Mutating a minibinder against a Streptomyces BetI-type repressor domain

The starting design is a 91-residue minibinder against a BetI-type transcriptional repressor C-terminal domain-containing protein from Streptomyces.

Target sequence: MKLIDMQLPRVGQVRDEWAIWLQYWAEATIRPEFRPAHNEYYARWQETVRRIVQRGQRQGVFRVDADPHVVALRLTALTDGAAIQVLTGVPGMTIGTMRELLVVFVHQELVAGAR

Starting binder: MKEKIEIFENKISEFRKVLSKGDRSLDELEKGYDESQKFLDDYQVDELQKEIDVMELDEEESEEANLLILLINNVERIKYIFQFLYKKKKQ

Structure prediction before any mutation:
Amino acid sequence: MKLIDMQLPRVGQVRDEWAIWLQYWAEATIRPEFRPAHNEYYARWQETVRRIVQRGQRQGVFRVDADPHVVALRLTALTDGAAIQVLTGVPGMTIGTMRELLVVFVHQELVAGAR
Amino acid sequence: MKEKIEIFENKISEFRKVLSKGDRSLDELEKGYDESQKFLDDYQVDELQKEIDVMELDEEESEEANLLILLINNVERIKYIFQFLYKKKKQ
Repeated sequence: MKLIDMQLPRVGQVRDEWAIWLQYWAEATIRPEFRPAHNEYYARWQETVRRIVQRGQRQGVFRVDADPHVVALRLTALTDGAAIQVLTGVPGMTIGTMRELLVVFVHQELVAGAR
Repeated sequence: MKEKIEIFENKISEFRKVLSKGDRSLDELEKGYDESQKFLDDYQVDELQKEIDVMELDEEESEEANLLILLINNVERIKYIFQFLYKKKKQ
């Protein structure tokens, strides 16, 4: 629930931080010296998502048949892809649209009986 | 846990002010990296996260725990951003 709202305010409020992160992402694709630290952060981000998913599963909020690692991979990828489109001004990808995509994804992946 | 949430939010705000500047010196970037790492070390974030993982928490406390975990991750990201900017500017 509130997890999605936290991601969205970060994107909308910290546009400069996201822009720097995307520059880092781009540098890591072509300059091997930037990859180790970049990959370390992705591991930390995915671990953060995993911790939150597992807690929700233990407390009965999230379906127990979802693999927290797979959810973390999908959620981080979706967030990055949506953020790139917001920051570069892709028509139709607003902060509101990004929020909606993430809400639907979390609902479909983690809420039992959801479509 | 609310006290730590406020502390982390305030510290993140400080770091973001530095990152929003258009003209950052090598010294400012190095200081940002050093301060973010020290902050993470002072709070022993890896141990804190492991302690939170095993806590029995009600609904409100669980929301606070998730927020704190995300705020820790934000400081970690900021640390890596300072390191990146430092290496890029040094070249």

The binder lies against a mostly helical surface, with its fourth helix running from target L3 and M6, past Y41 and T48, to I20, Y24 and F34. Its third helix and the following loop meet target R44, R51, R55 and R58, while its first helix reaches target E17. All structures and binding changes here come from computer prediction, with nothing measured in the lab.

The first design changes N to S at position 66 in binder helix 4, where asparagine rests against target L3 and I52. The N66S variant shows unchanged predicted binding. Serine keeps I52 and gives up L3, suggesting that the L3 contact is dispensable. The starting design remains the current lead.

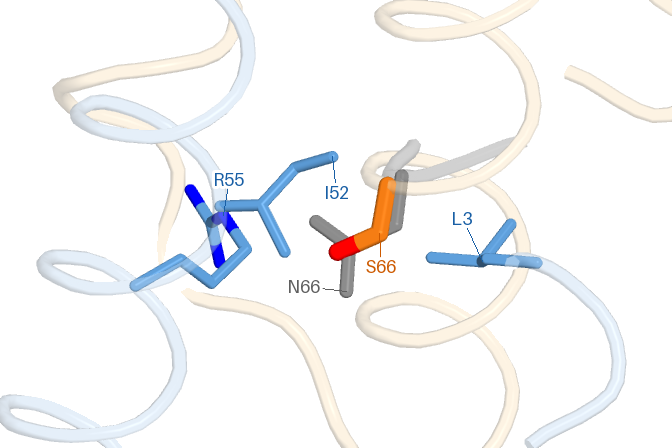
N66S beside target L3, I52 and R55, with the old side chain in gray, the new one in orange and target residues in blue. Dashes in these pictures mark polar contacts in a single prediction; the text counts only contacts that most of the models share.

Next is F to L at position 84, farther along helix 4, where the ring nestles among target I20, Q23, Y24, E27 and F34. With F84L installed, the binder is predicted to be an equivalent binder, and the lead stays. Leucine loses Q23 and E27 but still reaches I20, Y24 and F34, probably the part of this patch that matters most.

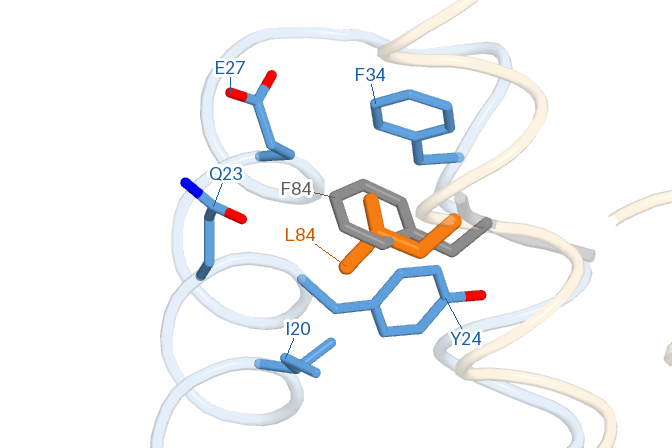
F84L with target I20, Q23, Y24, E27 and F34.

In helix 3, D to E at position 46 lengthens an acid that forms a salt bridge with target R44. Bottom line on D46E: predicted binding is unaffected, so aspartate stays. Glutamate makes the same bridge, and the flexible arginine can presumably accommodate either length.

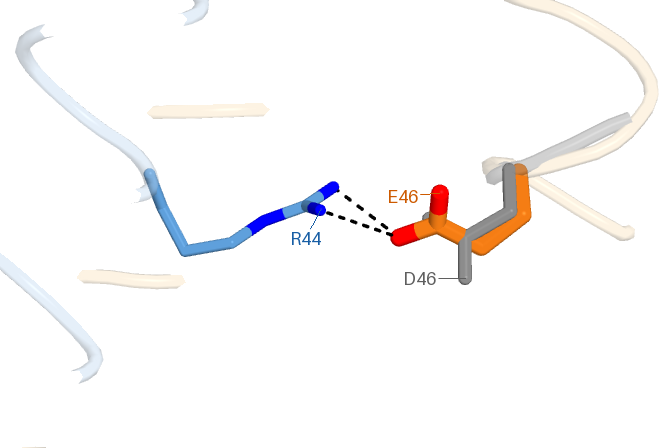
D46E with target R44.

Y to F at position 80 removes a hydroxyl from helix 4. The tyrosine lies against target A37, E40 and Y41 and hydrogen bonds to E40. Y80F has no real effect on computed binding and is not kept. Phenylalanine preserves the packing without the hydrogen bond, so the ring appears to matter more than the hydroxyl.

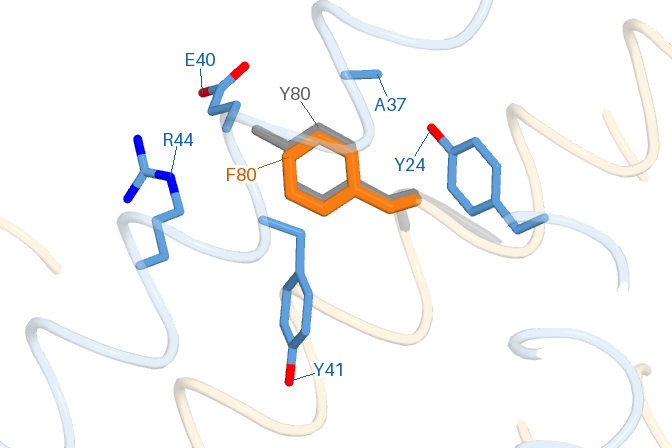
Y80F with target Y24, A37, E40, Y41 and R44.

N to K at position 74 replaces a helix 4 residue that has no consistent contact with the target. The N74K variant shows better predicted binding and becomes the current lead. Lysine lies against target M6 and hydrogen bonds to Q7. Its length likely lets it span a gap that asparagine cannot, with the hydrocarbon stem on the methionine and the amine at a polar partner. Elsewhere, binder I69 picks up target R51, and binder N66 lets go of target L3.

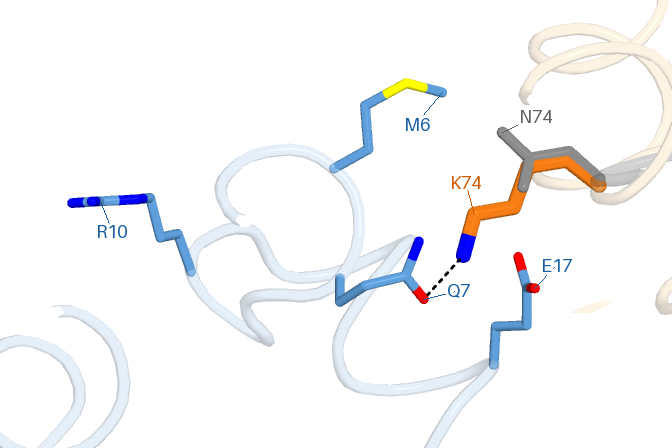
N74K with target M6, Q7, R10 and E17.

On that lead comes F to T at position 84, replacing the ring that sits among target I20, Q23, Y24, E27 and F34. With F84T installed, the model predicts an inferior binder, so phenylalanine stays. Threonine reaches only Y24, and binder K74 and R77 lose polar links to target Q7 and E17, respectively. Since leucine was tolerated, the likely problem is too little nonpolar bulk to cover I20 and F34.

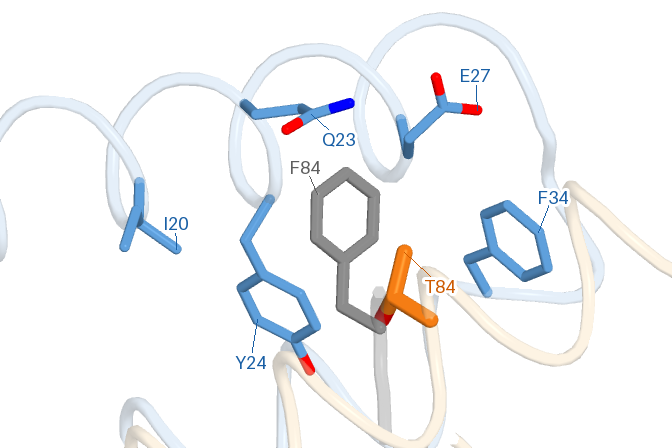
F84T with target I20, Q23, Y24, E27 and F34.

N to I at position 66 alters an asparagine that, in the current lead, touches target I52. Bottom line on N66I: poorer predicted binding, and the mutation is dropped. Isoleucine still touches I52, but binder K74 loses target M6 and Q7, and binder I69 loses R51. Given that serine was tolerated, a bulkier, branched side chain may shift how the helix sits, even though its nonpolar character looks suited to this neighbor.

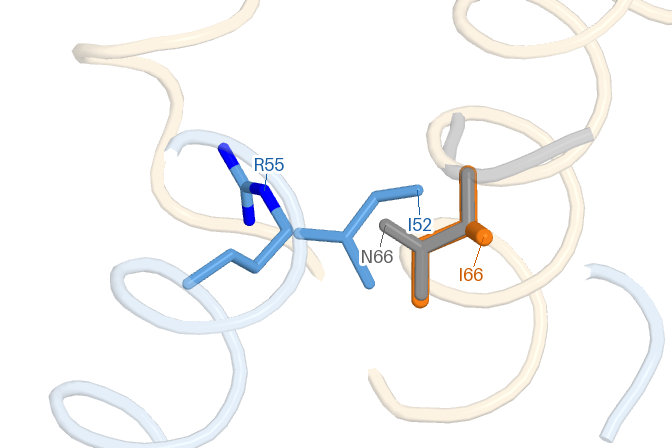
N66I with target I52 and R55.

The next design has R to Y at position 77 in helix 4. In the lead, this arginine forms a salt bridge with target E17 and lies against W18, W21 and Y41. R77Y leaves modelled binding about the same and is not adopted. Tyrosine packs against E17, W21 and Y41 and hydrogen bonds to the E17 backbone, while binder K74 takes over the salt bridge. That exchange may explain why the arginine's charge is expendable.

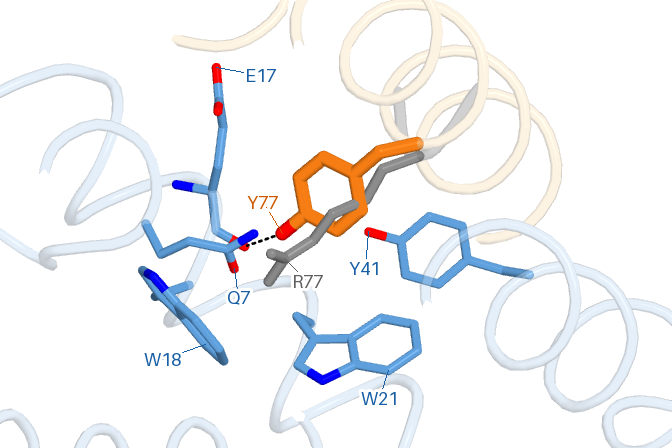
R77Y with target Q7, E17, W18, W21 and Y41.

L to M at position 85, late in helix 4, swaps a leucine that leans on target I20. The L85M variant shows unchanged binding in the prediction, so the lead stands. Methionine makes the same contact, as might be expected of a similarly sized nonpolar residue.

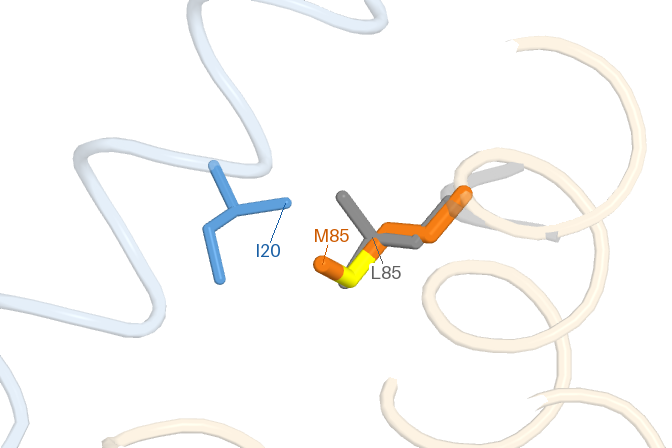
L85M with target I20.

L to F at position 85 puts a ring in place of that same leucine against target I20. With L85F installed, the binder is expected to perform about equally, and leucine stays. Phenylalanine also touches just I20, while contacts elsewhere are both gained and lost. The site seems to accept various nonpolar shapes without rewarding extra size.

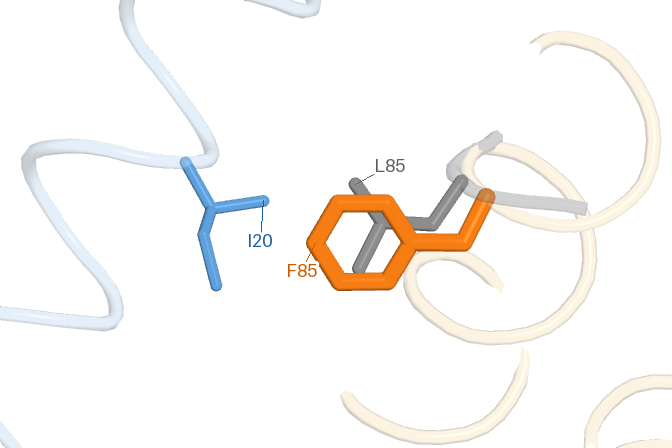
L85F with target I20.

Q to L at position 83 changes a helix 4 residue that only grazes target Y24 and A37. Bottom line on Q83L: no predicted change in binding, and no new lead. Leucine merely brushes A37, so it is probably too peripheral to bury much nonpolar surface.

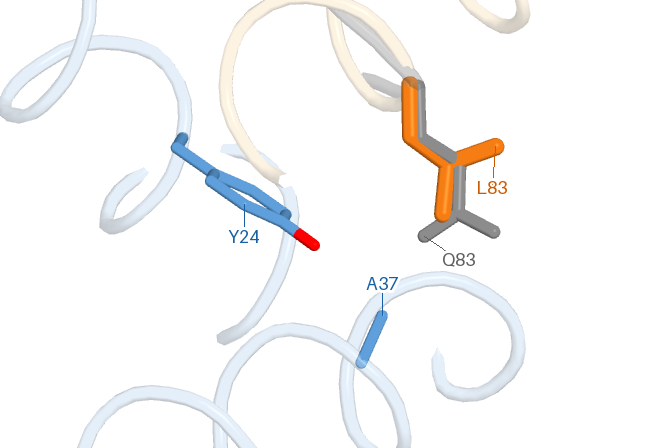
Q83L with target Y24 and A37.

Over in helix 1, K to R at position 17 replaces a lysine in faint contact with target Q13. K17R makes no appreciable difference to computed binding and is left out. Arginine keeps the charge and is just as loosely engaged with Q13.

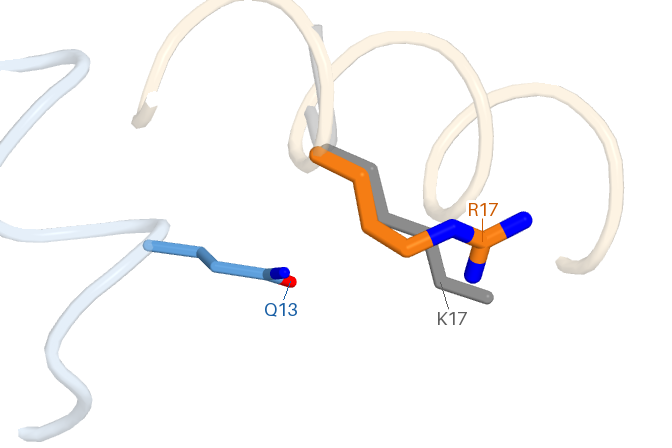
Binder K17R with target Q13.

K to S at position 88 shortens a residue near the end of helix 4 that hydrogen bonds to target Q23. The K88S variant shows essentially the same predicted binding, and lysine is retained. Serine loses the bond and only skims target F34. A hydrogen bond at the edge of an interface competes with water, which may be why this one is worth little.

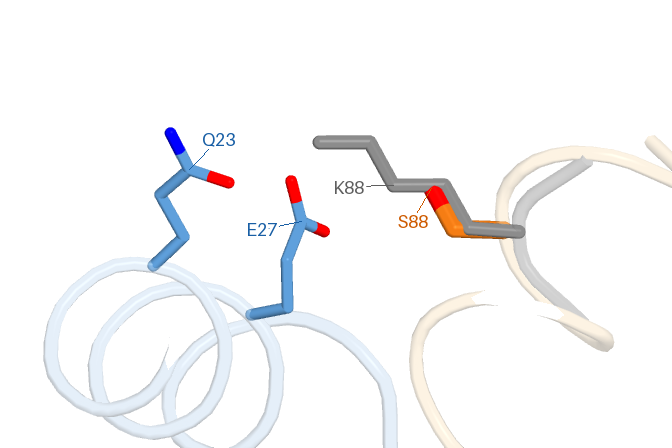
K88S with target Q23 and E27.

I to E at position 52 changes a residue in binder helix 3 that meets target R55 through a backbone hydrogen bond. With I52E installed, the binder is predicted to be inferior, so isoleucine stays. The backbone bond survives, but glutamate forms no salt bridge with R55. Binder Q49 and I69 stop packing against target R51, and Q49 moves its hydrogen bond from R44 to R51. Perhaps the isoleucine helps hold the binder's own helices in position, a job poorly suited to a charged side chain.

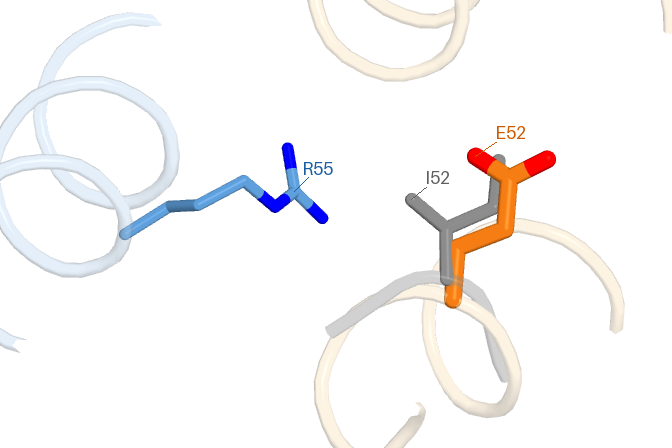
Binder I52E with target R55.

K to R at position 74 replaces the lysine that lies on target M6 and hydrogen bonds to Q7. Bottom line on K74R: modelled binding is unaffected, and the lead keeps lysine. Arginine trades those contacts for a salt bridge with target E17. A long, positively charged side chain apparently has more than one useful way to reach the target from here.

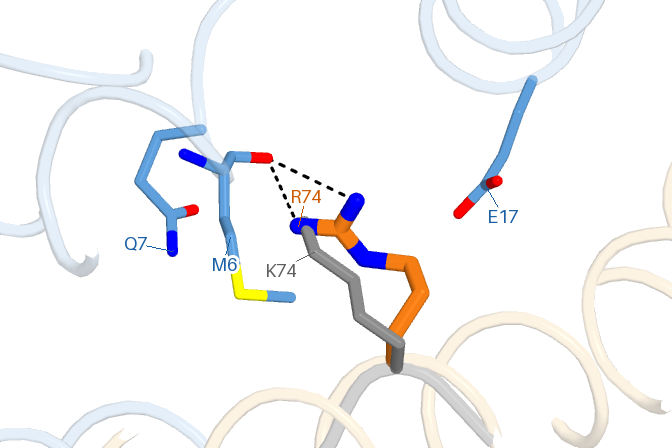
K74R with target M6, Q7 and E17.

I to E at position 81 puts an acid in helix 4 where isoleucine sits against target I20 and W21. I81E improves predicted binding, and this design becomes the current lead. Glutamate touches the same residues, presumably through its hydrocarbon stem. Binder K74 switches its hydrogen bond from target Q7 to the M6 backbone, and binder R16 packs against target E17. Hydrogen bonds from binder S20 to target D16 and from binder Q49 to target R44 disappear. These contacts do not clearly explain the gain, since the new charge has no evident target partner.

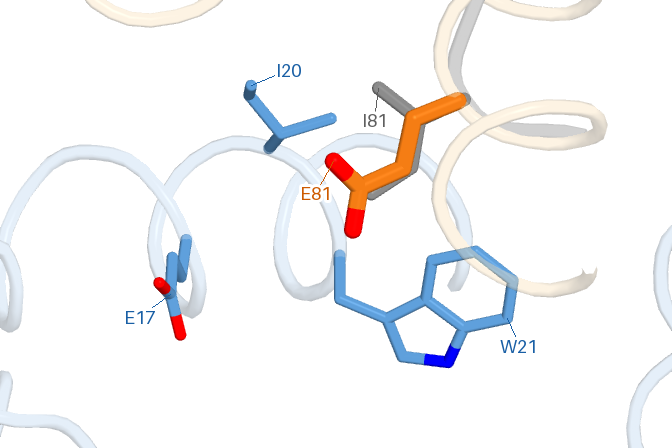
I81E with target E17, I20 and W21.

Q to K at position 49 changes a helix 3 glutamine resting against target R51. The Q49K variant shows unchanged predicted binding and is not carried forward. Lysine keeps the packing but brings its positive charge close to target R44 and R51. Any repulsion may be softened by water or offset by small contact gains elsewhere.

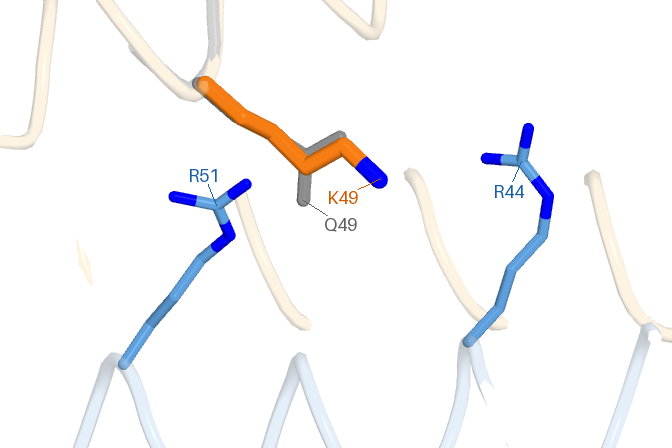
Q49K with target R44 and R51.

The best design overall carries N74K and I81E, and it is predicted to bind far better than the start, with a confidently modelled interface.

Final binder: MKEKIEIFENKISEFRKVLSKGDRSLDELEKGYDESQKFLDDYQVDELQKEIDVMELDEEESEEANLLILLINKVERIKYEFQFLYKKKKQ

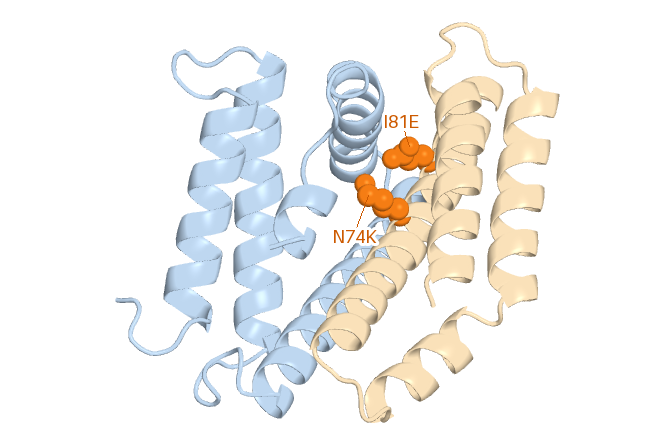
The final complex, with the target in pale blue, the binder in pale orange and the side chains that differ from the start as orange spheres.

For this target, the predictions favor an interface carried by binder helix 4. Position 84 needs a sizable nonpolar side chain, F or L, over target I20, Y24 and F34. Position 74 does best with a long basic residue, K or R, reaching target M6 and Q7 or E17. Position 81 prefers E to I beside target I20 and W21, for unclear reasons. Either Y or F serves at 80, R or Y at 77, and L, M or F at 85. Binder L67, L70 and L71 cover target M6, N73 hydrogen bonds to target Y41 and T48, and D53 and E76 pair with target R51 and R44, though none of these was varied.

The predictions also favor keeping position 66 small and polar and leaving isoleucine at binder position 52. The changes to avoid are threonine at 84, isoleucine at 66 and glutamate at 52, while the swaps tried at 17, 46, 49, 83 and 88 make little computed difference.